Biochemist: The target is the WH1 domain of Saccharomyces cerevisiae LAS17: LPKASNKIIDVTVARLYIAYPDKNEWQYTGLSGALALVDDLVGNTFFLKLVDINGHRGVIWDQELYVNFEYYQDRTFFHTFEMEECFAGLLFVDINEASHFLKRVQKRERYA

The starting antibody Fv is: VH: QVQLVQSGAEVKKPGASVKVSCKASGYTFTDYLMHWVRQAPGQGLEWMGRIDPKRGTTKYAPRLQDRVTMTRDTSTSTVYMELSSLRSEDTAVYYCARLLKGGFDYWGQGTTVTVSS VL: DVVMTQSPLSLPVTLGQPASISCKSSQSLLDPFGKNRLNWFQQRPGQSPRRLIYEASKRASGVPDRFSGSGSGTDFTLKISRVEAEDVGVYYCMQSLQLRPTFGQGTRLEIK

The two are predicted to dock like this:
Amino acid sequence: LPKASNKIIDVTVARLYIAYPDKNEWQYTGLSGALALVDDLVGNTFFLKLVDINGHRGVIWDQELYVNFEYYQDRTFFHTFEMEECFAGLLFVDINEASHFLKRVQKRERYA
Amino acid sequence: QVQLVQSGAEVKKPGASVKVSCKASGYTFTDYLMHWVRQAPGQGLEWMGRIDPKRGTTKYAPRLQDRVTMTRDTSTSTVYMELSSLRSEDTAVYYCARLLKGGFDYWGQGTTVTVSS
Amino acid sequence: DVVMTQSPLSLPVTLGQPASISCKSSQSLLDPFGKNRLNWFQQRPGQSPRRLIYEASKRASGVPDRFSGSGSGTDFTLKISRVEAEDVGVYYCMQSLQLRPTFGQGTRLEIK
């Protein structure tokens, strides 16, 4: 991630799940790695970016956190939100990091 | 004993609005998407939109997007569908339906809305 | 939008004989997890629709075993092995692969 155009606000480790078409039918996508909260300085917006743990594939998934984007803590280790085509869930390895990440996402405008 | 109980029939004039309620019972209201489907007399089924009762977020059919609003009240386990600027072609039976396993496993009894001069 | 096309639109059947209804989609209904997102509904005269089949071939709870669904991808079939008087009504297929579900036009089953 180029630092001149991106500010990393928080980083943790997570697995990406989706639920579709039901919101209760969660399936692991096979995507996991470093989950970053990023301030896109060029686009004047925020992203969640999932980066391959080995670093060989780079960013393997991302999600824009537009102004009215709602991000929920369904469980201490599992945060959920709605994407354009489905529901997404992030399963965290460390619950303290999950709690810290949630706080940073909810208050992201303060870190811009 | 999942039940979806809808509000009663409505007769409206063109240009008015109608708000139909659907009260859910027998399950955890916020765990399932609620959809709205309508059926004009002698016609097939038309999807109108859906609401996530937990988040309050909605998706609407593009043809209705400017006129339909779906809301919910989690304290009463009730979803609402409001259709504004009514036309005669909005005369239909309106159904709420719960989504499970990619389909509608429970349907409300239907609410007849008649739009006439 | 995914277009769902049913045939026939009108199906007169002799009591006790089999019936078969075709549903074709304008694109594959196979999701990334191997499930065909195709549903069948029955609507008896004056009643709400009732789900018969989900995931193309799975019978919903309380549906008699004379109803069966088959097909994959774009071509799907609902079969009634022995039509009974209570089967009179309109049958709809519906795709739920995309966020916006779409229905077939309906097939009216009548006893001749």

Structural biologist: All structures and binding effects here are computed predictions, with nothing measured.

Biochemist: Numbering each chain sequentially, with H: for heavy, L: for light and no prefix for the target, what do H:R55Y in CDR-H2 and L:P32Q in CDR-L1 do together?

Structural biologist: This mutant is predicted to bind far better and becomes the parent. The starting antibody has no reliable placement on the target, whereas now H:Y55 rests against Y72 and L:Q32 grazes I18. Pairing aromatic rings may help, as may freeing the loop from proline, but neither mutation can take the credit alone.

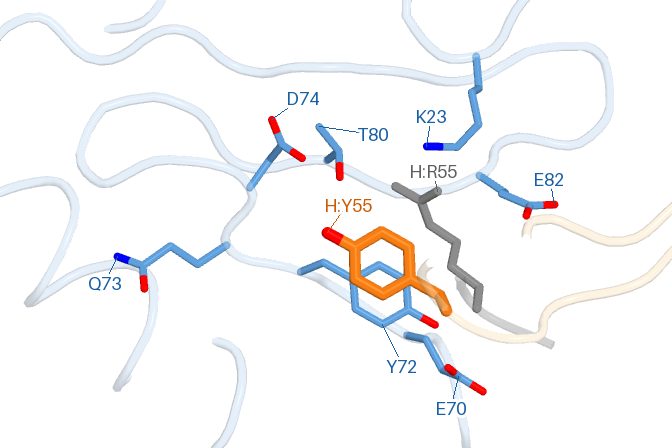
H:R55Y near target K23, Y72, D74, T80 and E82, with the old side chain gray, the new one orange and target residues blue. The close-ups each come from a single predicted structure, whose polar contacts are dashed; only those that persist from model to model count as bonds in the text.

Biochemist: What about L:L99G in CDR-L3?

Structural biologist: Predicted binding is about the same, so the parent stays. Glycine keeps the backbone hydrogen bond to Y20 and adds one to E85, while L:L97 and L:Q98 lose theirs to Y20. The leucine side chain seems dispensable.

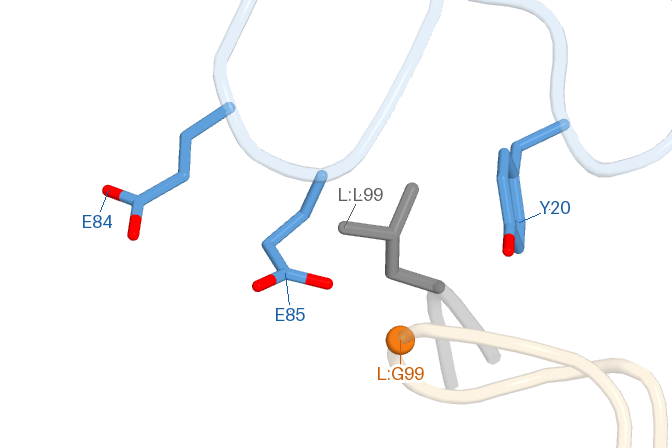
L:L99G with target Y20, E84 and E85.

Biochemist: And H:D52S with H:Y55A, both in CDR-H2?

Structural biologist: That pair is predicted to bind far worse and is dropped. In the parent, H:D52 lies against K23 and forms a salt bridge with it, while H:Y55 meets Y72. With both shortened, the antibody has no dependable placement. Either loss could be responsible.

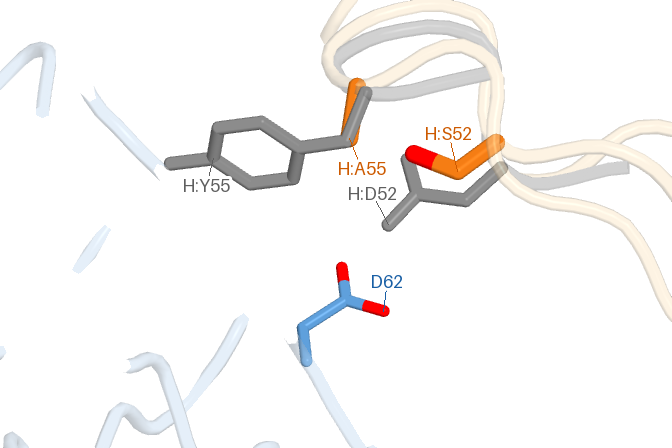
H:D52S and H:Y55A, with the old binder overlaid on the new pose and target D62 drawn.

Biochemist: How does H:K101Y in CDR-H3 fare?

Structural biologist: It probably binds worse, going by the prediction, and is not kept. Tyrosine preserves the backbone hydrogen bond to D22 and the packing against E25, but cannot form lysine's salt bridge with E25. That may not be the cause, since L:K35 picks up a bridge to the same glutamate.

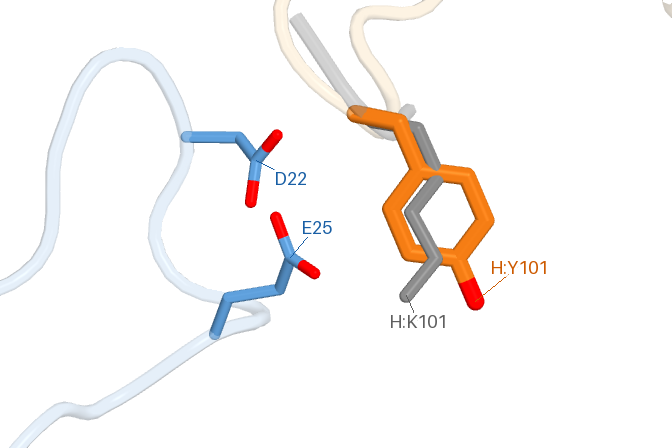
H:K101Y beside target D22 and E25.

Biochemist: What happens with L:Q98L in CDR-L3?

Structural biologist: Predicted binding hardly moves, and glutamine stays. Either residue bonds to Y20 through its backbone, which may explain the tolerance. Elsewhere, L:L99 gains packing against Y20 and E85, and H:K101 loses its bridge to E25.

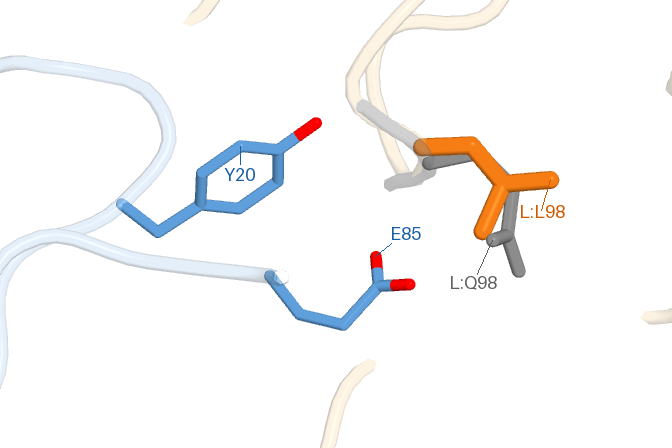
L:Q98L with target Y20 and E85.

Biochemist: And L:R100T, in the same loop?

Structural biologist: The mutant is predicted to bind far worse, so arginine is retained. L:R100 has no consistent contact with the target, yet with threonine the antibody cannot be placed reliably. The contacts don't explain this; perhaps arginine supports the shape of the loops.

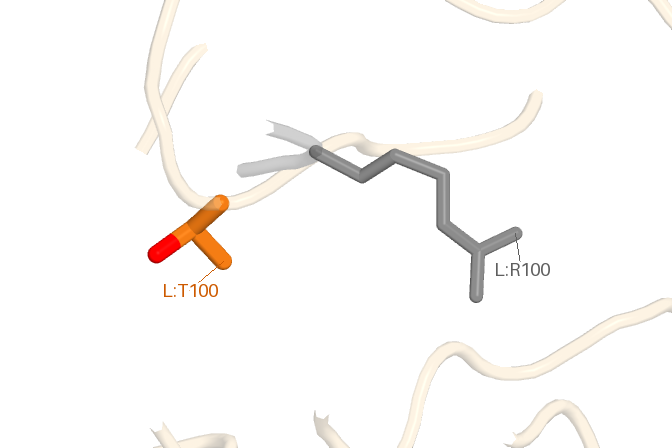
L:R100T, with no target residue near enough to draw.

Biochemist: What does H:L33W do in CDR-H1?

Structural biologist: It is predicted to bind worse and is set aside. Leucine nestles against both K23 and F87, while tryptophan keeps only K23. Although H:Y55 now reaches F87, H:L99 loses its packing against P21 and D22. The bulky ring may disturb a close fit.

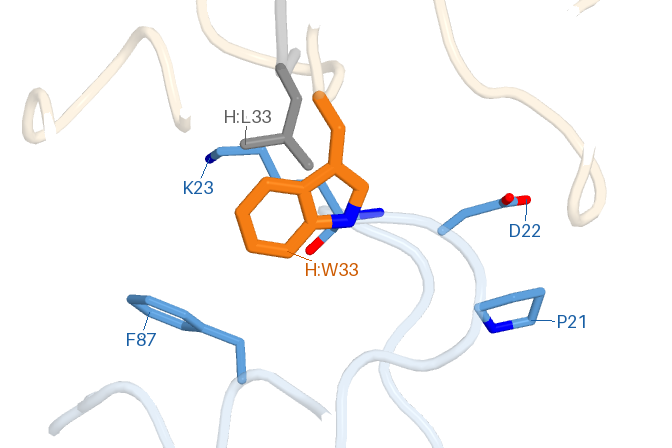
H:L33W among target P21, D22, K23 and F87.

Biochemist: How about L:L97R in CDR-L3?

Structural biologist: This one is predicted to bind slightly better, making it the new parent. Leucine's backbone hydrogen bond to Y20 gives way to a glancing contact, so direct interactions don't account for the gain. A positive charge may suit this generally acidic surface.

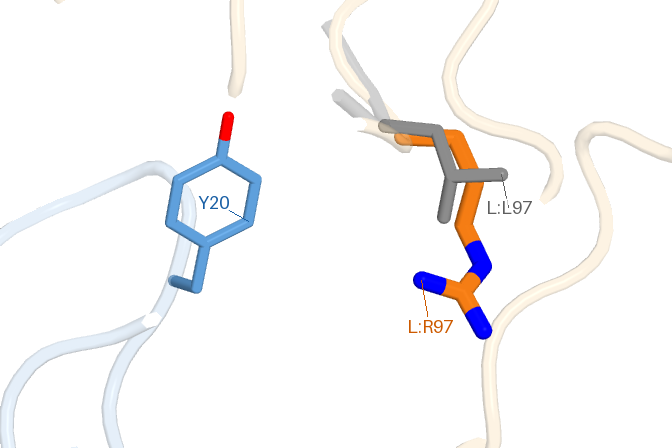
L:L97R beside target Y20.

Biochemist: What if H:Y55R restores the original arginine in CDR-H2?

Structural biologist: The prediction is essentially unchanged, and the parent keeps tyrosine. Arginine also lies against Y72 and adds a salt bridge to D74, but H:K54 loses its own bridge to D74. One bridge apparently just replaces another.

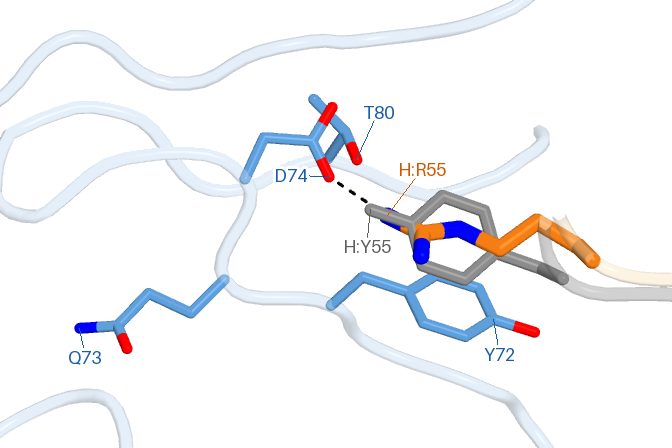
H:Y55R with target Y72, Q73, D74 and T80.

Biochemist: And H:L100K in CDR-H3?

Structural biologist: With lysine, the antibody is predicted to bind slightly better, and the mutation is carried forward. Both residues only brush D22, and neighboring H:K101 loses its bridge to E25. No new contact explains the result, though longer-range attraction to those acidic residues is plausible.

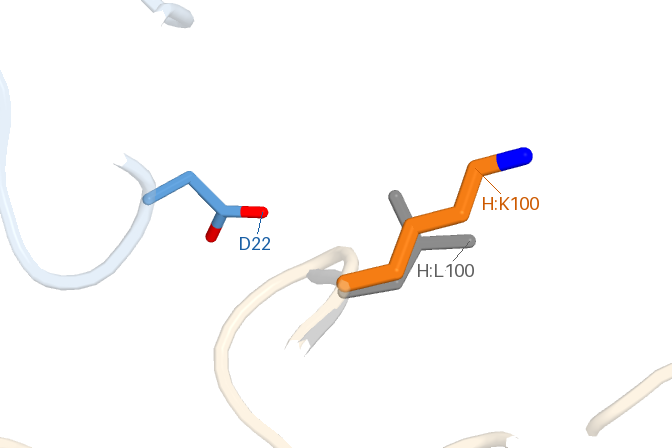
H:L100K near target D22.

Biochemist: On that parent, what comes of combining the reversions H:Y55R and L:R97L?

Structural biologist: Together they are predicted to bind worse, so neither is kept. H:R55 again maintains the Y72 contact and takes over D74 from H:K54. Light-chain position 97 only skims Y20 with either residue, leaving no obvious cause among the contacts.

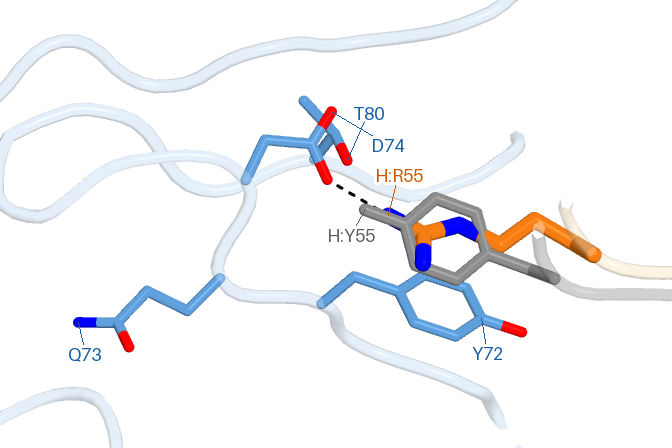
H:Y55R in the double mutant, with target Y72, Q73, D74 and T80.

Biochemist: And H:Y55R alone on the same parent?

Structural biologist: It is predicted to bind about as well as the parent, which stays. Arginine keeps Y72, replaces H:K54 at D74 and adds a hydrogen bond to T80. This points to L:R97L as the costly half of the previous pair, at least alongside H:R55.

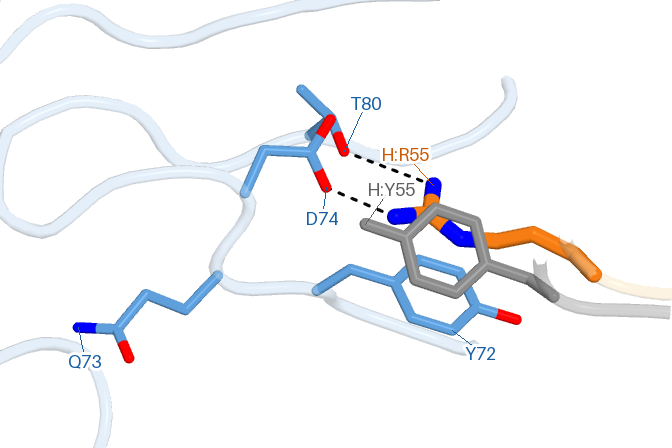
H:Y55R alone, with target Y72, Q73, D74 and T80.

Biochemist: What about H:L33I in CDR-H1?

Structural biologist: The isoleucine mutant is predicted to bind worse, so leucine remains. It still meets K23 and F87, but H:L99 and L:S96 both lose their packing against P21. Branching nearer the backbone may shift the surrounding fit. Tryptophan also separates H:L99 from P21, suggesting that shape matters here beyond hydrophobicity.

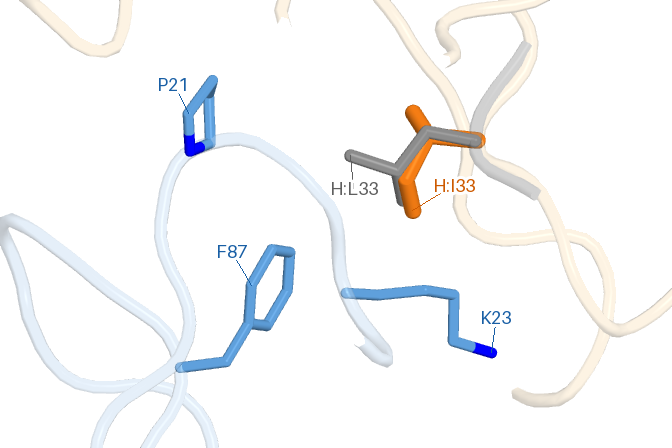
H:L33I with target P21, K23 and F87.

Biochemist: How does L:F33N in CDR-L1 turn out?

Structural biologist: Worse binding is predicted, and the parent stands. Phenylalanine lies against I18 and Q27. Asparagine keeps Q27 and hydrogen bonds to it but gives up I18, while L:Q98 and L:L99 lose their backbone bonds to Y20. A small amide seems a poor substitute for the broad nonpolar ring, even with L:Q32 now settling against I18.

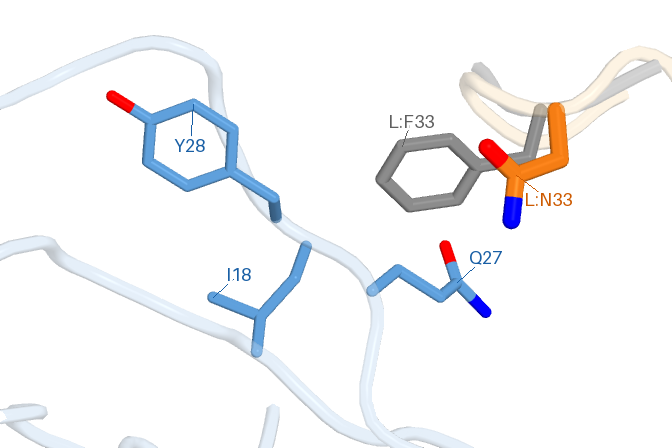
L:F33N with target I18, Q27 and Y28.

Biochemist: And H:Y55F in CDR-H2 with H:K101R in CDR-H3?

Structural biologist: This mutant is predicted to bind far worse and is not adopted. Phenylalanine retains the Y72 contact, and arginine keeps the backbone bond to D22 while adding a bridge to E25. However, the hydrogen bonds from H:T57 to E82 and from L:Q98 to Y20 disappear. Those changes hardly explain so large a drop, and neither mutation can be singled out.

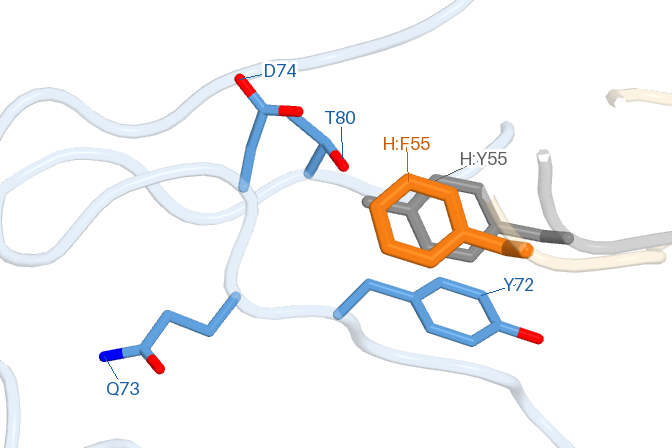
H:Y55F with target Y72, Q73, D74 and T80.

Biochemist: Which design comes out best overall?

Structural biologist: The one carrying H:R55Y, H:L100K, L:P32Q and L:L97R. It is predicted to bind far better than the start, with moderate confidence in the modelled interface. Its sequence is: VH: QVQLVQSGAEVKKPGASVKVSCKASGYTFTDYLMHWVRQAPGQGLEWMGRIDPKYGTTKYAPRLQDRVTMTRDTSTSTVYMELSSLRSEDTAVYYCARLKKGGFDYWGQGTTVTVSS VL: DVVMTQSPLSLPVTLGQPASISCKSSQSLLDQFGKNRLNWFQQRPGQSPRRLIYEASKRASGVPDRFSGSGSGTDFTLKISRVEAEDVGVYYCMQSRQLRPTFGQGTRLEIK

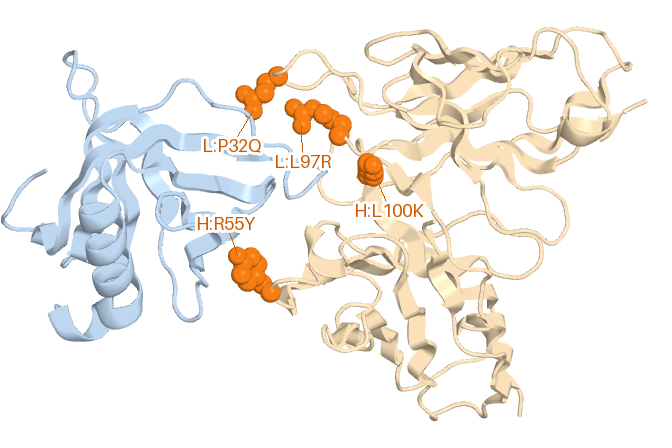
The whole final complex, with the target pale blue, the binder pale orange and side chains that differ from the start as orange spheres.

Biochemist: So what does this target want from a binder?

Structural biologist: The predictions favor a close fit around the target loop from Y20 to N24. Backbone hydrogen bonds run from CDR-L3 to Y20, from CDR-H3 to D22 and from CDR-H1 to K23 and N24, with H:L99 resting against P21. Complementary charges surround them: H:D52 pairs with K23, H:R50 with E82 and H:K54 with D74, though none is tested alone.

For packing, they favor leucine at H:33 against K23 and F87, phenylalanine at L:33 against I18 and Q27, and either tyrosine or arginine at H:55 against Y72. L:Q32 is worth keeping as part of the pair behind the large predicted gain, and positive side chains at L:97 and H:100 each add a little.

They disfavor reshaping H:L33, making L:F33 small and polar, trimming H:D52 and H:Y55 together, combining H:Y55F with H:K101R, and probably putting tyrosine at H:101. They also favor keeping L:R100, which appears to matter even without a steady contact of its own.